# Reading a Mixed Interface: A Minibinder against a Jacalin-Type Lectin Domain

How does a small protein hold a surface that is greasy in one place and polar in the next? Here the target offers aromatic and aliphatic side chains (W16, F82, F92, I12, L13, I78), a patch rich in hydroxyls (T40, S43, Y45, T106), charges of both signs (D18, K84, R93, E95, R102), and strands with backbone groups free to pair. Each binder residue must match its own small neighborhood.

The target is a Jacalin-type lectin domain-containing protein from an unclassified Acidobacteriota. Jacalin-type domains are best known for binding carbohydrates.

Target sequence: MQAQHHVPAATILSNWSDDPWTNGVQVDRMEDMEKLVVRTWNSIYEITIIEGRSGEILVRGGQFFPELTPARLTGATIGGCFCKMRGIYTGFRMEINANGQRTVTTPVRSIGILA

The binder is an 85-residue minibinder with four helices, a long N-terminal loop and a short C-terminal loop.

Starting binder: QEEEEEGEEEVNLSDSEIQRFIDAFMRKLAKGEDPDKALEDLLRLINRANVSRSNARRIVRRVIRVLRRNNLASVLDDWYFPFIQ

Computed backbone of the complex, before any changes:
Amino acid sequence: MQAQHHVPAATILSNWSDDPWTNGVQVDRMEDMEKLVVRTWNSIYEITIIEGRSGEILVRGGQFFPELTPARLTGATIGGCFCKMRGIYTGFRMEINANGQRTVTTPVRSIGILA
Amino acid sequence: QEEEEEGEEEVNLSDSEIQRFIDAFMRKLAKGEDPDKALEDLLRLINRANVSRSNARRIVRRVIRVLRRNNLASVLDDWYFPFIQ
């Protein structure tokens, strides 16, 4: 059902900005037990860093994690095409693996670091 | 599994249009822009434009080749590309 359409590359490239617009965190640079609140288009996720270098976290939120769940953050991804490992960035989706299941969120809108 | 999201029209690019993305990336490097930032900006641009998965993969393969040829392969250390073996 998805219709194909063509947009000239020049139109797309005209939006390539030199402004710093990337907002995100690398969980591999965070301390253990630090906490994040991540808002996506559809959901809110609470994340506790367990071992940042490996991406081990506890996650609760959205429809996929109704209870606090041990998981591994793979990183910030665009639908299986590329993933910035161990990152969470606005405009990208989170990829989280728990209980043998891969979960991909809608795009991240905001990231809050909790004390 | 994925959060629910409505489908959107994907943008398709010709081979010559894909090359324009590569040329733009190379110009950023030639100007001395930070390669990590240039790659991040490119991938965010592809994402926001909803470029088709097929074309996004083609752009990424060529950008990786550019980085490797210019001894900038370390830029790729923070990324995982599931379509590359």

Every structure and every binding effect described here is computed; nothing has been measured. Each mutant is compared with the template, the best design so far, and replaces it only if it is predicted to bind better.

## E3→Q

Under E3→Q, binding to the target is predicted to be worse, so the template stays. E3 sits in the binder's N-terminal loop. Its side chain hydrogen-bonds to target T40, S43, Y45 and T106, while its backbone pairs with V104. In the mutant, Q3 has no reliably modelled position. The swap removes a negative charge at nearly constant size, so the charge itself probably matters among these hydroxyls.

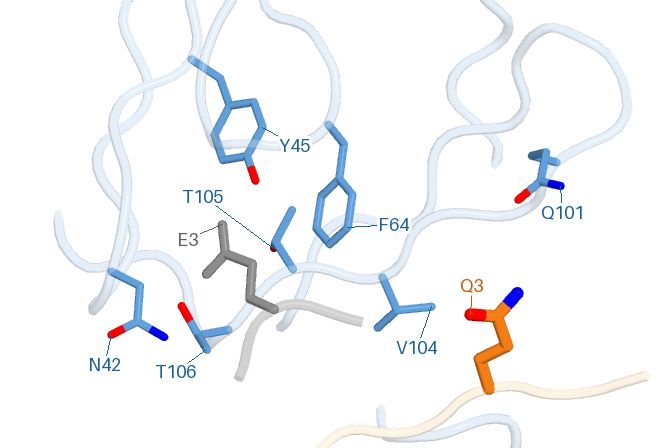
Close-up of E3→Q, the mutant laid onto the earlier design's pose, with the old side chain gray, the new one orange, and target residues N42, Y45, F64, Q101, V104, T105 and T106 blue. These views use one predicted model apiece and draw its polar contacts as dashes; the text counts only contacts that most of the models share.

## D41→N

D41→N, compared with the template, is predicted to enhance affinity for the target, and the mutant becomes the new template. Position 41 is on helix 2, against target W16. D41 only packs there; N41 keeps that packing and adds a side-chain hydrogen bond to the backbone of S17. A neutral amide probably suits this spot better than a full negative charge.

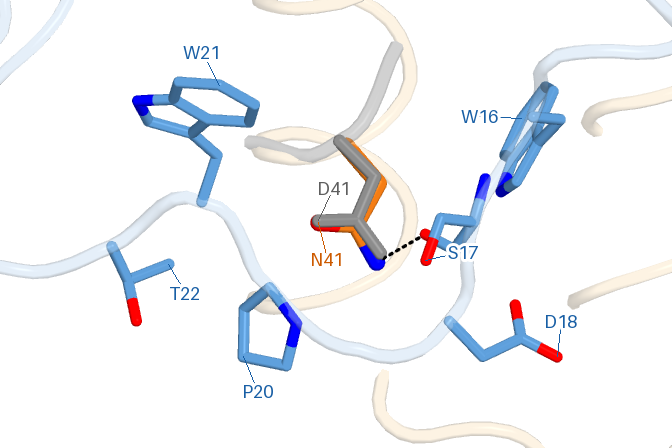
Close-up of D41→N beside target residues W16, S17, D18, P20, W21 and T22.

## W79→Q

Predicted effect on affinity, W79→Q: detrimental. The template is kept. W79, in the C-terminal loop, lies across target F82, C83 and K84. Q79 retains only K84, through a hydrogen bond. The likely cost is the broad aromatic surface against F82, which a small polar side chain cannot replace.

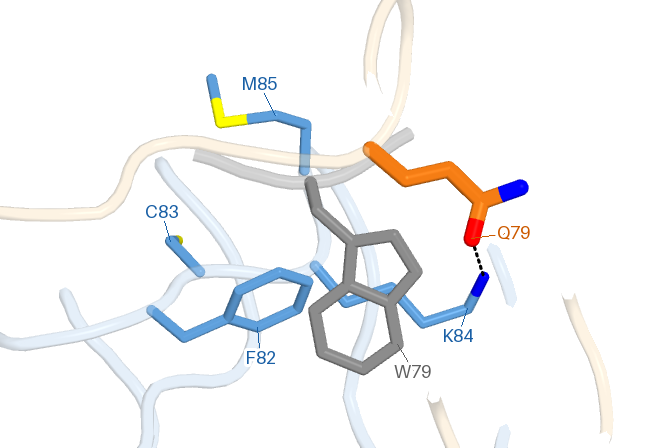
Close-up of W79→Q with target residues F82, C83, K84 and M85.

## E2→Q

The E2→Q mutant's predicted binding to the target parallels the template's, so the swap is not carried forward. E2, near the start of the N-terminal loop, has only slight contact with target F64 and V104. Q2 packs somewhat more firmly on V104. With so little contact at stake, losing the charge plausibly changes little.

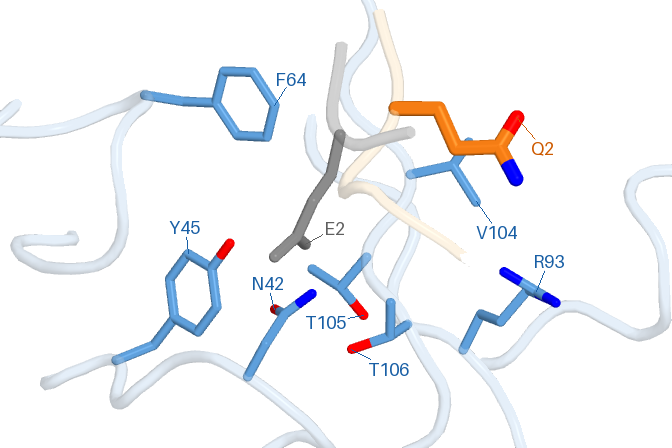
Close-up of E2→Q near target residues N42, Y45, F64, R93, V104, T105 and T106.

## R20→Q

In this binder, R20→Q is predicted to boost binding, and the mutant becomes the template. Position 20 is on helix 1, facing small alanines of the target. R20 packs on A10; Q20 packs on neighboring A9 instead. Neither forms a polar bond to the target, so a shorter, uncharged side chain may simply be the easier fit beside alanine.

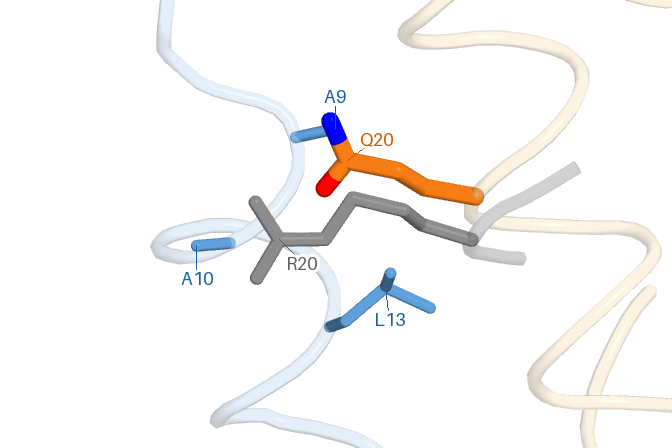
Close-up of R20→Q with target residues A9, A10 and L13.

## Y80→F

Under Y80→F, binding to the target is predicted to be worse, and the template stands. Y80 is in the C-terminal loop. Its backbone pairs with target C83, and its side chain packs on C83 and M85. F80 keeps the backbone pairing and the M85 contact but loses the packing on C83. The swap removes only a hydroxyl, and since that group has no modelled hydrogen bond to the target, the contacts explain the drop only in part.

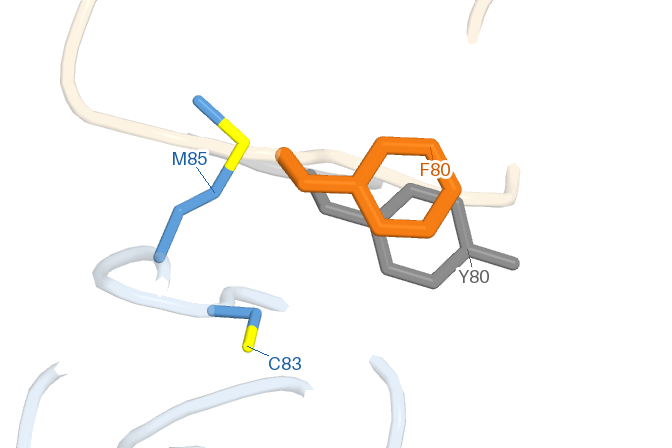
Close-up of Y80→F with target residues C83 and M85.

## E3→Q, on the current template

E3→Q, compared with the template, is predicted to reduce affinity for the target; E3 remains. The template now carries N41 and Q20, but E3 still reaches T40, S43, Y45 and T106. Q3 keeps no stable contact with the target, and neighboring Q1 loses its bonds to R102 and T103. As before, the missing negative charge is the likeliest cause.

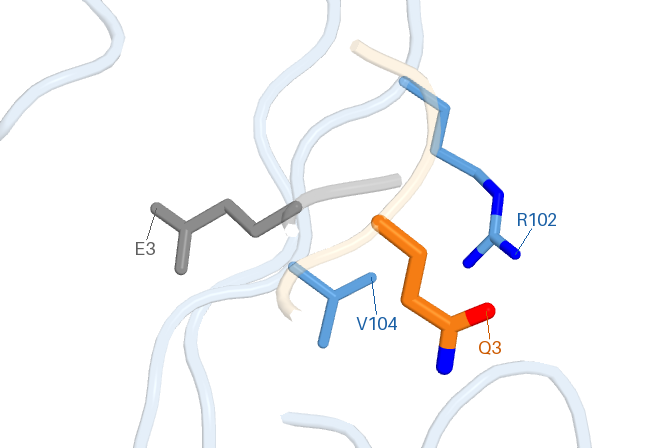
Close-up of E3→Q, the old binder laid onto the new pose, with target residues R102 and V104.

## L42→K

Predicted effect on affinity, L42→K: strongly detrimental. The template is unchanged. L42, on helix 2, packs on target W16. In the mutant, K42 cannot be placed with confidence. Exchanging a greasy side chain for a charged one at a nonpolar contact is a plausible cause of so large a drop.

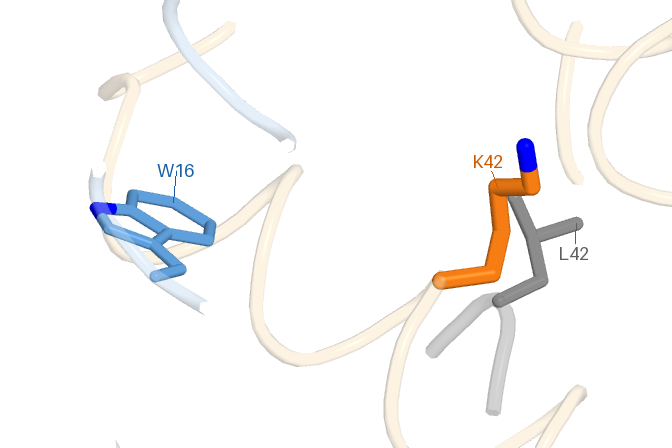
Close-up of L42→K with target residue W16.

## E40→M

The E40→M mutant's predicted binding to the target outperforms the template's, so M40 is carried forward. E40, on helix 2, packs on target W21 and forms a salt bridge with K84. M40 gives up both and packs on Y89 and F92. Meanwhile the binder's D36 picks up a salt bridge with K84. A nonpolar side chain probably suits these aromatics better than a charged one, and K84 still has a partner.

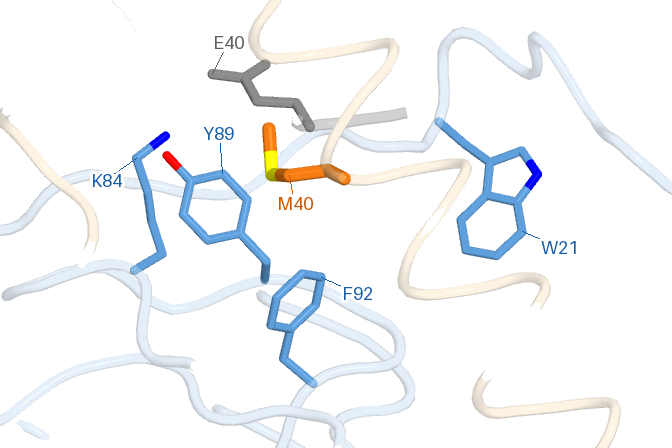
Close-up of E40→M with target residues W21, K84, Y89 and F92.

## P82→R

In this binder, P82→R is predicted to reduce binding greatly, and the template stays. P82, in the C-terminal loop, packs on target C81 and F82. R82 keeps C81, loses F82, and gains both a backbone pairing with C81 and a salt bridge with E95. It also brings its positive charge close to target R102. That repulsion may offset the attraction to E95, though it hardly accounts for the size of the drop.

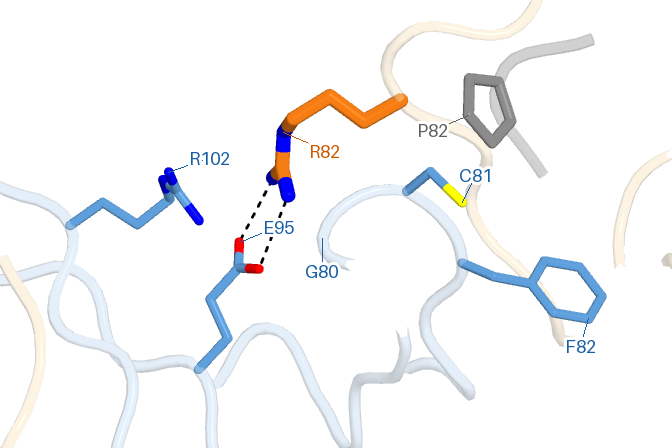
Close-up of P82→R with target residues G80, C81, F82, E95 and R102.

## V60→P

Under V60→P, binding to the target is predicted to be worse; V60 is retained. This residue lies within helix 3 and packs on target F82, as does P60. Since the direct contact survives, the cause may lie in the binder itself: proline fits poorly inside a helix.

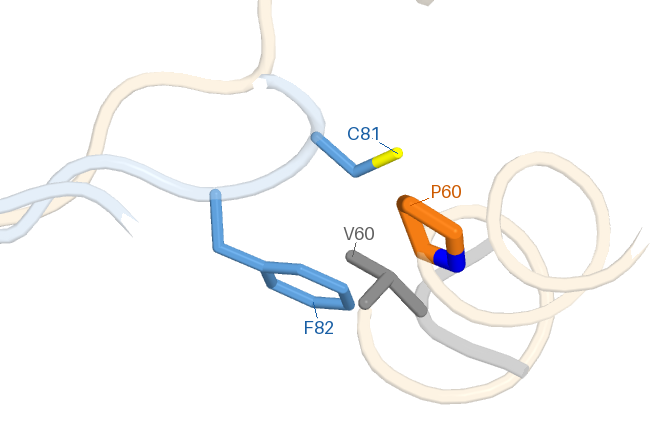
Close-up of V60→P, the old binder laid onto the new pose, with target residues C81 and F82.

## E33→R

E33→R, compared with the template, is predicted to reduce affinity for the target, so E33 stays. E33, in the loop before helix 2, sits near target D18, two negative charges side by side. R33 turns this into a salt bridge and packs on D18 as well. On charge alone the mutant should gain, and its contacts do not explain why it is predicted to lose.

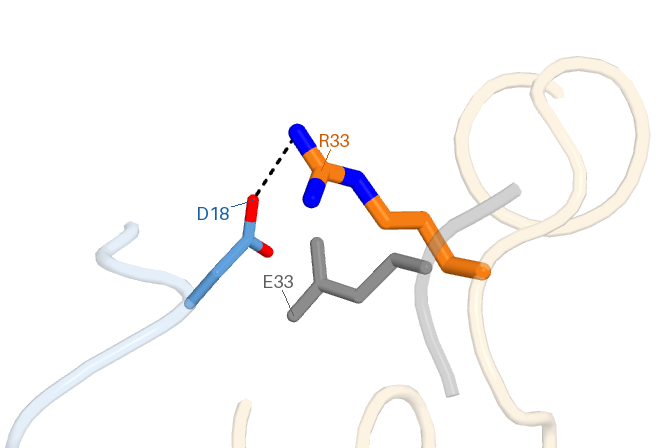
Close-up of E33→R with target residue D18.

## G7→D

Predicted effect on affinity, G7→D: none expected. The template is unchanged. Position 7, in the N-terminal loop, has no stable contact with the target before or after the swap, so the added charge has no close partner to help or hinder it.

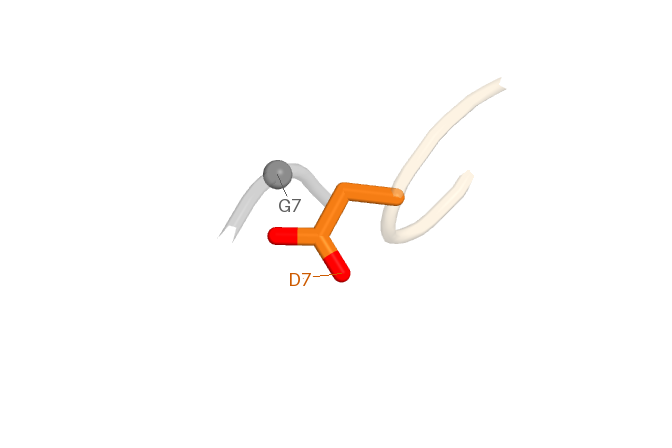
Close-up of G7→D, where no target residue is close enough to be drawn.

## Q1→N, E2→Q, L43→G and F81→Y

The predicted binding of the mutant carrying Q1→N, E2→Q, L43→G and F81→Y outperforms the template's, and all four swaps are carried forward. Position 1 has no stable contact either way. Q2 gains a side-chain hydrogen bond to target Q101 and backbone pairing with R102. On helix 2, L43 packs on I78 and F82, and G43 gives up nearly all of that. In the C-terminal loop, Y81 stays on F82 as F81 did. The whole binder also shifts, giving E4 a backbone pairing with V104. The gain belongs to the set; no single swap can claim it.

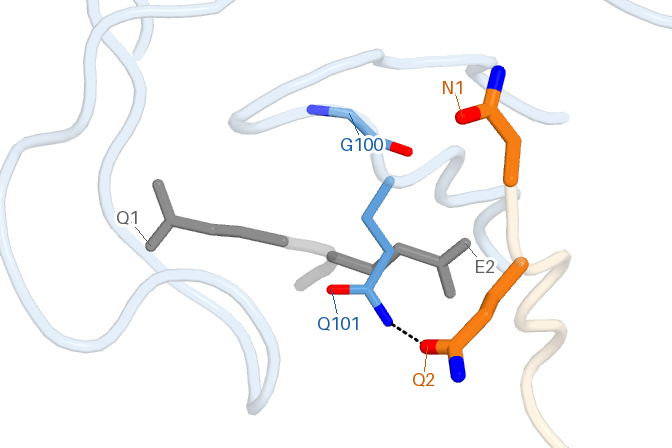
Close-up of E2→Q and Q1→N, the old binder laid onto the new pose, with target residues G100 and Q101.

## S14→E

In this binder, S14→E is predicted not to alter binding, so S14 remains. S14, in the loop before helix 1, has no stable contact with the target, whereas E14 packs on H6. Nearby, E9 and E10 gain contacts while E4 and K37 each lose one. These small trades may cancel out.

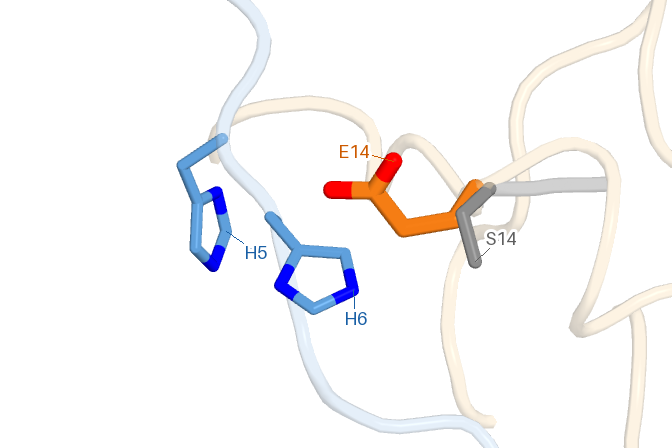
Close-up of S14→E with target residues H5 and H6.

## N47→I and V63→A

Under N47→I together with V63→A, binding to the target is predicted to be better, and both swaps are kept. N47, on helix 2, hydrogen-bonds through its side chain to the backbones of target T77, G79 and G91. I47 trades those bonds for packing on I78, F92 and P107, a nonpolar match that may account for the gain. Position 63, on helix 3, has no stable target contact before or after, but the two swaps are not tested apart.

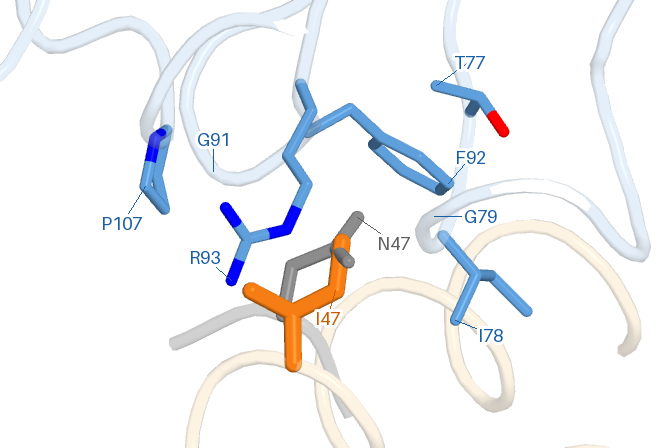
Close-up of N47→I with target residues T77, I78, G79, G91, F92, R93 and P107.

## The best design

The last mutant is the overall best, and its predicted binding is far better than the starting binder's.

Final binder: NQEEEEGEEEVNLSDSEIQQFIDAFMRKLAKGEDPDKALMNLGRLIIRANVSRSNARRIVRRAIRVLRRNNLASVLDDWYYPFIQ

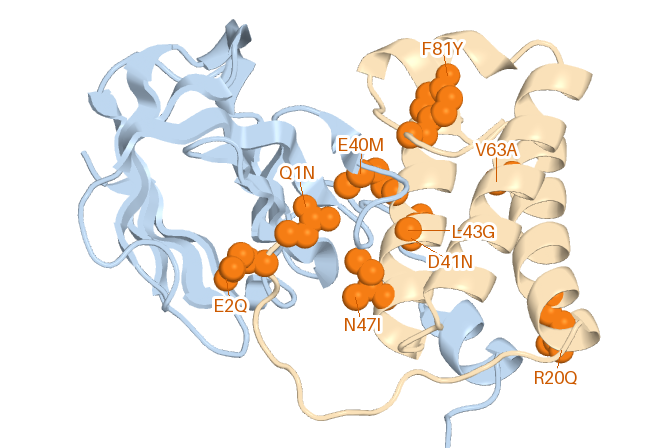
The whole final complex, target pale blue and binder pale orange, with side chains that differ from the start as orange spheres.

## What this target wants from a binder

The predictions favor a negative side chain facing the target's hydroxyl patch at T40, S43, Y45 and T106. E3 fills that role early on, and glutamine fails there twice. In the final pose E4 makes those contacts, though E4 itself is never varied.

Helix 2 carries much of the interface. Methionine at 40, near Y89 and F92, and asparagine at 41, beside W16 and S17, are each favored on their own. Isoleucine at 47, against I78 and F92, is favored only as part of a pair. Lysine at 42 is strongly disfavored, although L42 has no notable contact in the final pose.

Around F82, the predictions favor keeping W79, and keeping Y80 beside C83 and M85. They disfavor arginine at 82 and proline within helix 3 at 60. On helix 1, the alanines accept glutamine at 20 better than arginine.

Two cautions remain. A new salt bridge is no guarantee, as arginine at 33 and 82 shows. And swaps at positions 7 and 14, where the template makes no stable contact, are predicted to change little.